# Editing an antibody Fv against ribosomal protein S2

The target was an 81-residue sequence, possibly a single domain, given as 30S ribosomal protein S2 of Staphylococcus aureus. Its binding site combined an N-terminal loop with nearby helices.

Target sequence: MAQSSGFQGLAGPRGAPDDLKKLTGVSGAIEKKFNDLGIFHYWQLAELNHDTAHQIGEEVGLPSRADGWVAQAKAMTAEAE

Starting Fv: VH: EVQLQQSGAELVRPGALVKLSCKASGFPLTRSYLHWVKQRPEQGLEWIGRINLRLSITIYDPKFQGKASITADTSSNTAYLQLSSLTSEDTAVYYCARSDDEIDDRAMDYWGQGTSVTVSS VL: DIQMTQSPASLSVSVGETVTITCRASENIDKDLAWYQQKQGKSPQLLVYAASNLADGVPSRFSGSGSGTQYSLKINSLQSEDFGNYYCQHTRHFHPPTFGGGTKLEIK

Computed backbone of the complex, before any changes:
Amino acid sequence: MAQSSGFQGLAGPRGAPDDLKKLTGVSGAIEKKFNDLGIFHYWQLAELNHDTAHQIGEEVGLPSRADGWVAQAKAMTAEAE
Amino acid sequence: EVQLQQSGAELVRPGALVKLSCKASGFPLTRSYLHWVKQRPEQGLEWIGRINLRLSITIYDPKFQGKASITADTSSNTAYLQLSSLTSEDTAVYYCARSDDEIDDRAMDYWGQGTSVTVSS
Amino acid sequence: DIQMTQSPASLSVSVGETVTITCRASENIDKDLAWYQQKQGKSPQLLVYAASNLADGVPSRFSGSGSGTQYSLKINSLQSEDFGNYYCQHTRHFHPPTFGGGTKLEIK
């Protein structure tokens, strides 16, 4: 069953966008794809469940790394407040 | 041939909820965004939001957060706009429109015929 | 958010004349701009994308131009079927894609 993510992106960043390239495997091209989906901040990634993270990872070219970069995003969110 | 067929006119009471549909055909849904646009005579065109049809990922204008909910059903190639807690300000024509992420993912090159929603007390 | 200021609000001209409609963005939009035509009782139709590219099927008498914050739609040798409303829209990422207020084109 294809999961509807129910995920809601942002129409633009809330303040300065986070540098998503700090996440393992995220290039400038992949960061642009995150931004196209309305993802600009680590906290948006930190809240994803496994299935949604996998679907988004496939869209942007990171399907095999979903659990990894979600965990990194959680850590970055805690550090950045 | 690209077609966006919208559901029929709605006459509803304040406080109610309405769900509008937009059936897409003639283009690959996996490369497209479907947008919803509100039009009132005095307010012009207002972008409500868009959905990535493949992933059902939505983006809204902040002005429509909590008012609008955009969903899609890929098995029927249909997108939906749900409007809640209707007031007279929601009386408008609502359009669905597509954009192709390979050309300009925000320019809307095909539009549905529009659905009139009238909220009367 | 980026505000789009469109002028004139209305214009009454004769068939055969040349018309220019302008659109000003509150900040640089780097040619991320579209133009739409909406005839009475119909849905909008895309005329121009990326400031200057004509959409398929649009007559060559239409042209778009501009850069930075200032953009124009020009209609050469106006035809009777060209009357209606015209809207600009920015297509800039990182912002909701807002529309200009519209220009009503009436043919004398």

Structures and effects on binding all came from prediction, so they are plausible estimates rather than measurements. Binder residues are marked HC (heavy chain) or LC (light chain) and numbered sequentially along each chain; unmarked residues belong to the target. Each step edited the template, meaning the best design so far.

## The contacts around Leu37 and Asp36

The first step changed HC Ile57 to Arg and LC His95 to Phe, and predicted binding was reduced. HC Ile57 had rested against Phe7, Leu37 and Ile56, while LC His95 had made a backbone hydrogen bond with Ala11. The variant could not be placed reliably. A charge probably suited that hydrophobic patch poorly, although the edits were not separated.

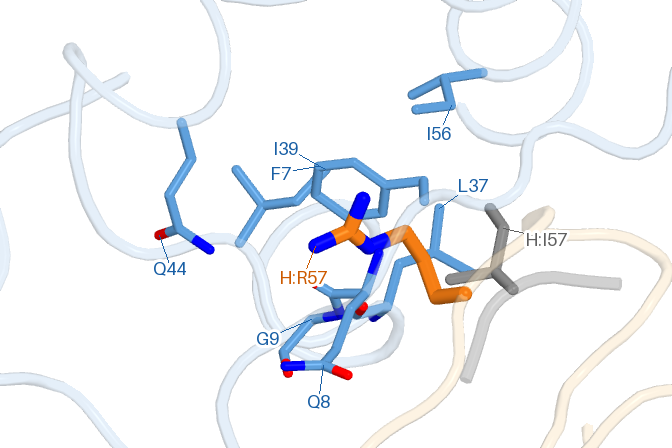
HC Ile57 to Arg, overlaid on the template's pose near Phe7, Leu37 and Ile56, with the old side chain gray, the new one orange and target residues blue. These views use one predicted model apiece and draw its polar contacts as dashes; a bond that most other predictions lack is treated as absent in the text.

Changing HC Asp105 to Pro, in CDR-H3, was predicted to stabilize the complex. The aspartate had sat close to Asp36, and proline packed against that residue instead, presumably relieving repulsion between the acids. New hydrogen bonds also joined LC His93 to Asn35 and HC Arg31 to the Glu59 backbone. This variant became the template.

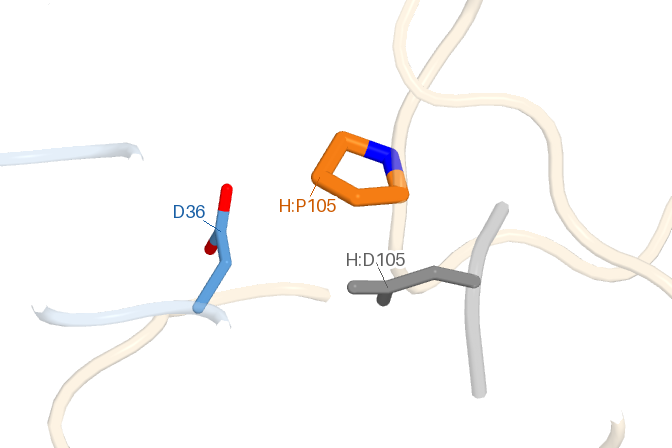
HC Asp105 to Pro beside Asp36.

HC Ile57 to Leu, in CDR-H2, gave a predicted loss. Leucine still met Phe7 and Leu37 but no longer reached Ile56, and the LC His93 bond to Asn35 disappeared. Since the two side chains are isomers, shape apparently mattered as well as hydrophobicity. Isoleucine stayed.

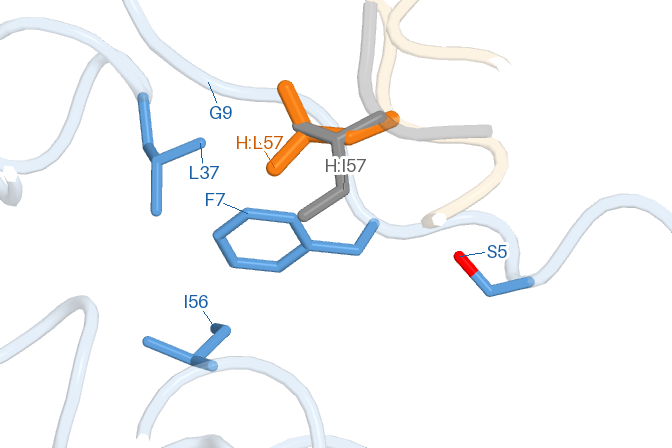
HC Ile57 to Leu among Phe7, Leu37 and Ile56.

## Glu59 and the neighbouring loops

The next step paired HC Asn52 to Gly with HC Arg54 to Asp, and was predicted to destabilize the complex severely. Both original residues had engaged Glu59, the asparagine through a hydrogen bond and the arginine through a salt bridge. No dependable pose emerged, plausibly because an acid now faced an acid. The template was retained.

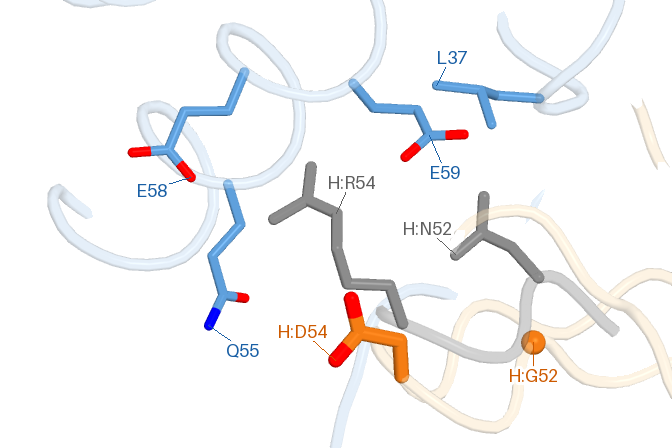
HC Arg54 to Asp and HC Asn52 to Gly, with Leu37, Gln55 and Glu59.

With HC Tyr33 to Leu and LC Pro96 to Ala, predicted binding was reduced. The CDR-H1 tyrosine had covered Asp36 and Leu37, whereas leucine made no lasting contact. Alanine only grazed Ala11, where proline had packed, and hydrogen bonds to Glu59 were lost elsewhere. Both smaller side chains seemed to fall short of the target, and neither was kept.

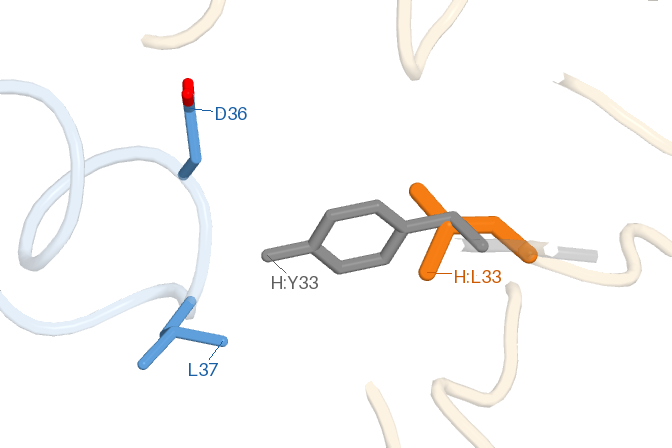
HC Tyr33 to Leu near Asp36 and Leu37.

Combining HC Arg106 to Asn with LC Phe94 to Leu produced a predicted loss. The arginine's light contact with Asp36 vanished. In CDR-L3, leucine kept Pro13 and Phe40 but lost Pro17, suggesting that a broad ring covered this surface better. The template stood.

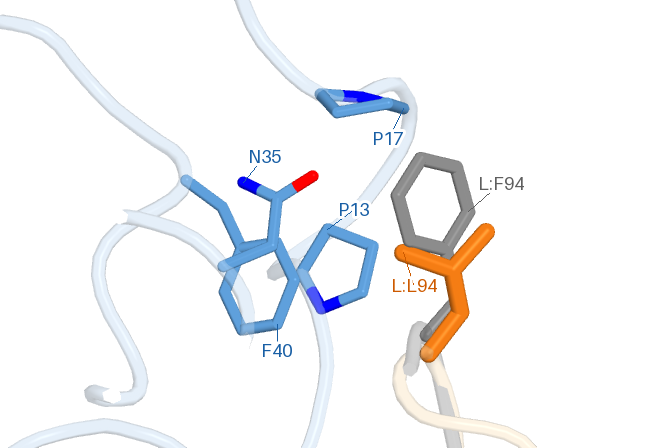
LC Phe94 to Leu with Pro13, Pro17 and Phe40.

One step combined HC Tyr33 to Ala, HC Ile59 to Glu, HC Pro105 to Glu and LC Phe94 to Met. It brought a large predicted loss and was discarded. The pose was too uncertain to interpret, but the edits had removed two aromatic rings, put a charge where isoleucine met Ala11 and Leu37, and returned an acid to the position beside Asp36. Any of these could have contributed.

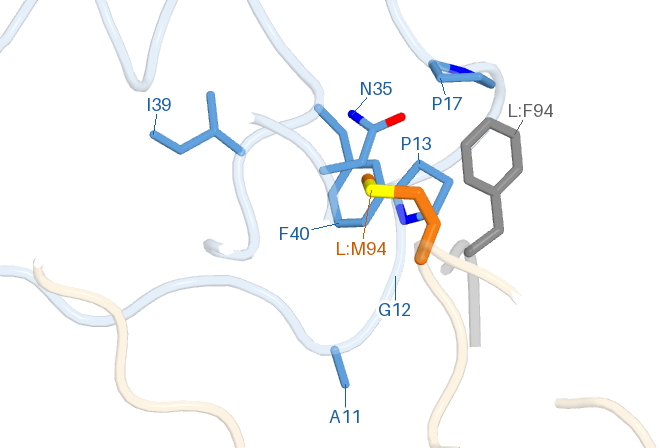
LC Phe94 to Met, overlaid on the template's pose near Pro13, Pro17 and Phe40.

## The N-terminal loop and the aromatic contacts

Predicted binding was improved by HC Ser56 to Asn together with HC Ala107 to Val. Serine had only brushed Ser4, Ser5 and Phe7, while the larger asparagine settled against Gly6. HC Leu55 also gained contact with Leu37. HC residue 107 had no persistent target contact in either form, so any effect there was probably indirect. Both edits entered the template.

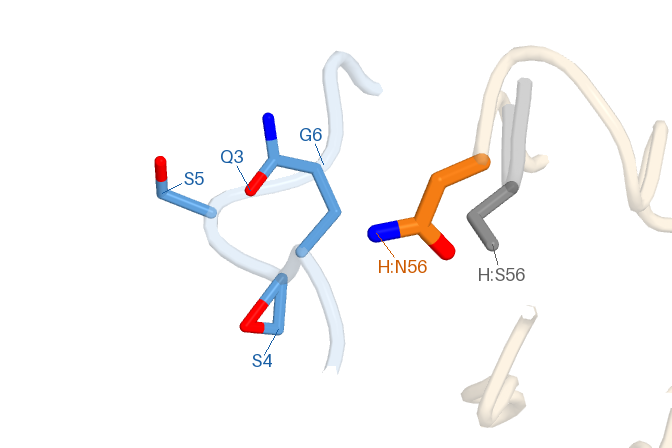
HC Ser56 to Asn beside Ser4, Ser5 and Gly6.

HC Tyr33 to Trp and LC Phe94 to Tyr jointly gave a predicted gain and were carried forward. Tryptophan kept the packing against Leu37, and the new tyrosine kept Pro13, Pro17 and Phe40, though not Asn35. HC Asn52 lost its hydrogen bond to Glu59. Larger rings may have covered the nonpolar surface more fully, but the contacts alone did not explain the gain.

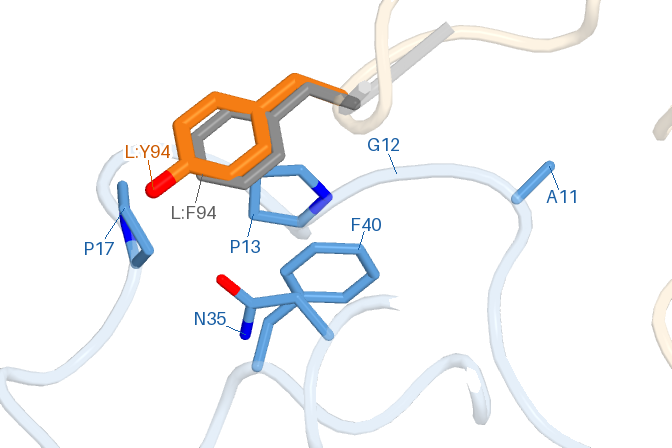
LC Phe94 to Tyr with Pro13, Pro17, Asn35 and Phe40.

## The acidic residues and the CDR-H2 strand

The pair HC Asp101 to Lys and LC His95 to Ser was predicted to stabilize the complex. The aspartate had lain near Glu59, and lysine turned that like-charge encounter into a salt bridge. Serine skimmed Ala11 and Gly12, much as histidine had skimmed Ala11. The charge reversal was the likelier cause, though it was not tested alone. Both edits joined the template.

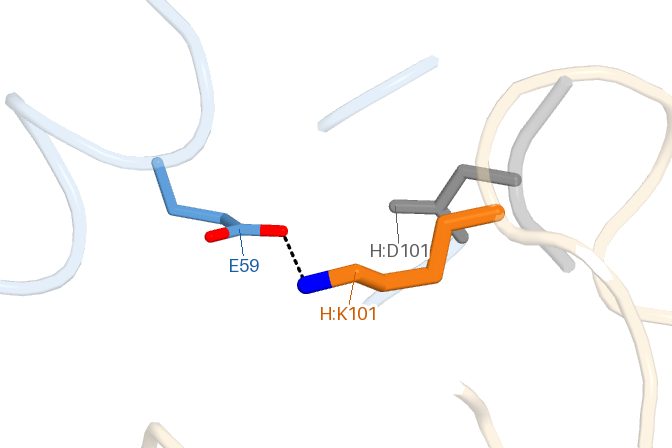
HC Asp101 to Lys beside Glu59.

Returning HC Trp33 to Tyr while changing HC Ile57 to Leu was predicted to destabilize the complex greatly. Both old residues had packed against Leu37. Tyrosine now scarcely reached it, and leucine retained only Phe7, losing Ile56 as well. The backbone bond from HC Asn56 to Phe7 also disappeared. Uncovering Leu37 from two sides probably contributed, and the template was left as it was.

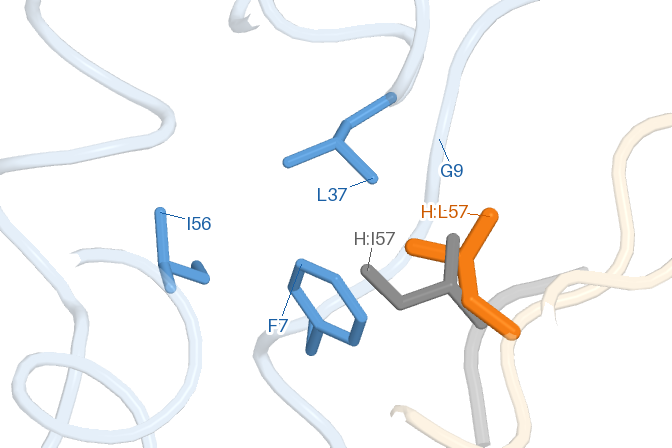
HC Ile57 to Leu with Phe7, Leu37 and Ile56.

After HC Thr58 to Ser and HC Ile59 to Lys, predicted binding was sharply reduced. The threonine had paired backbone to backbone with Phe7 and Gly9, and the isoleucine had nestled among Gly9, Ala11, Leu37 and Gly38. The variant had no trustworthy pose and was dropped. Serine can make the same backbone bonds, so the charge in a nonpolar recess was the stronger suspect.

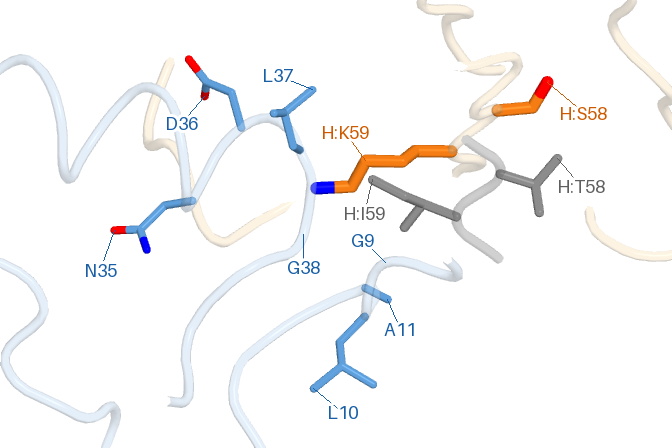
HC Ile59 to Lys and HC Thr58 to Ser, with Gly9, Ala11, Leu37 and Gly38.

## CDR-L3 and the heavy-chain side chains

Another step made the edits HC Thr30 to Ser, HC Asn52 to Leu, LC Arg92 to Tyr and LC His93 to Pro, for a predicted gain. HC residue 30 and LC residue 92 made no stable target contact before or after, and HC residue 52 remained at the fringe of Leu37 and Glu59. Proline traded the histidine's packing on Asn35 for faint contacts with Ala11, Gly12 and Phe40. These contacts did not account for the result, although proline may have stiffened the loop. All the edits passed into the template.

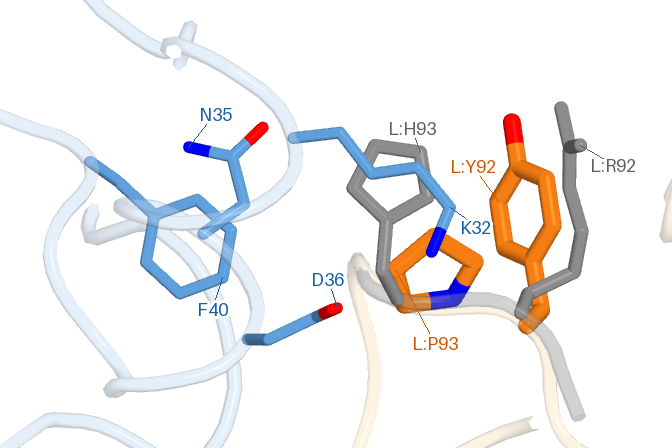
LC His93 to Pro and LC Arg92 to Tyr, with Lys32, Asn35 and Phe40.

HC Arg54 to Tyr with LC Ser95 to Gly left predicted binding essentially unchanged. Tyrosine replaced the salt bridge to Glu59 with a hydrogen bond, while glycine formed a backbone bond with Ala11. Either both edits were tolerated or their effects cancelled. The template was not replaced.

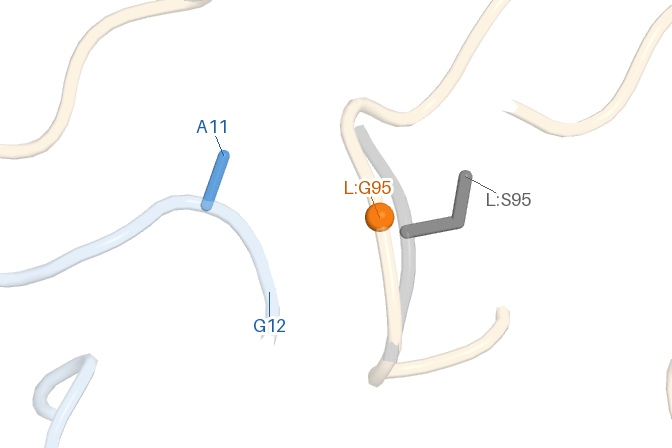
LC Ser95 to Gly beside Ala11 and Gly12.

Making HC Trp33 to Phe, HC Arg50 to Ala, HC Ile57 to Tyr and HC Arg106 to His together caused a large predicted loss. Phenylalanine held Leu37 only loosely, alanine gave up the hydrogen bond to the Asp36 backbone, and histidine lost the salt bridge to Asp36. Tyrosine added contacts with Gln8 and Gly9 and a hydrogen bond to the Leu37 backbone. These apparently could not offset the losses, and none of the edits was adopted.

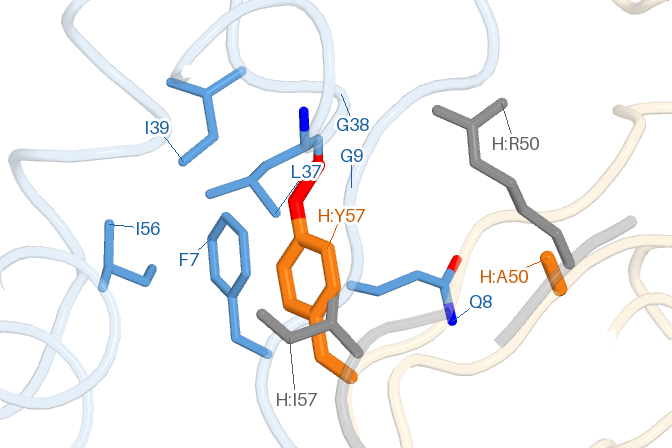
HC Ile57 to Tyr and HC Arg50 to Ala, with Phe7, Gln8, Gly9 and Leu37.

## What the target favored

The best design was the template formed in step 13. Its predicted binding was much improved over the start, and its interface was modelled with confidence.

Final Fv: VH: EVQLQQSGAELVRPGALVKLSCKASGFPLSRSWLHWVKQRPEQGLEWIGRILLRLNITIYDPKFQGKASITADTSSNTAYLQLSSLTSEDTAVYYCARSDKEIDPRVMDYWGQGTSVTVSS VL: DIQMTQSPASLSVSVGETVTITCRASENIDKDLAWYQQKQGKSPQLLVYAASNLADGVPSRFSGSGSGTQYSLKINSLQSEDFGNYYCQHTYPYSPPTFGGGTKLEIK

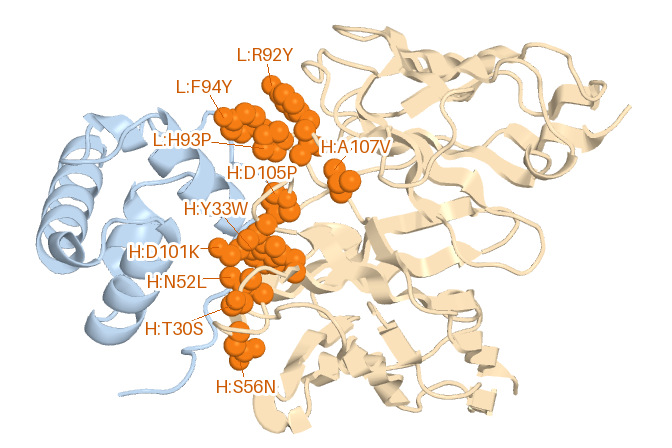
The whole final complex, with the target pale blue, the binder pale orange and side chains that differ from the start as orange spheres.

The predictions favored a hydrophobic centre around Leu37, covered by HC Trp33, HC Ile57 and HC Ile59, with the HC Thr58 backbone paired to Phe7 and Gly9. At the edges they favored HC Asn56 against Gly6, an aromatic ring at LC residue 94 over Pro13 and Phe40, and LC Pro96 against Ala11.

The target's acids were best met by basic or neutral partners. HC Arg54 and HC Lys101 paired with Glu59, while HC Arg50, HC Pro105 and HC Arg106 surrounded Asp36. Only proline at HC residue 105 and the preference for isoleucine over leucine at HC residue 57 rested on single edits; the rest came from combinations and modelled contacts. On that evidence, the predictions argued against acids facing Asp36 or Glu59, charges at HC residues 57 and 59, and smaller side chains at HC residue 33 or LC residue 94.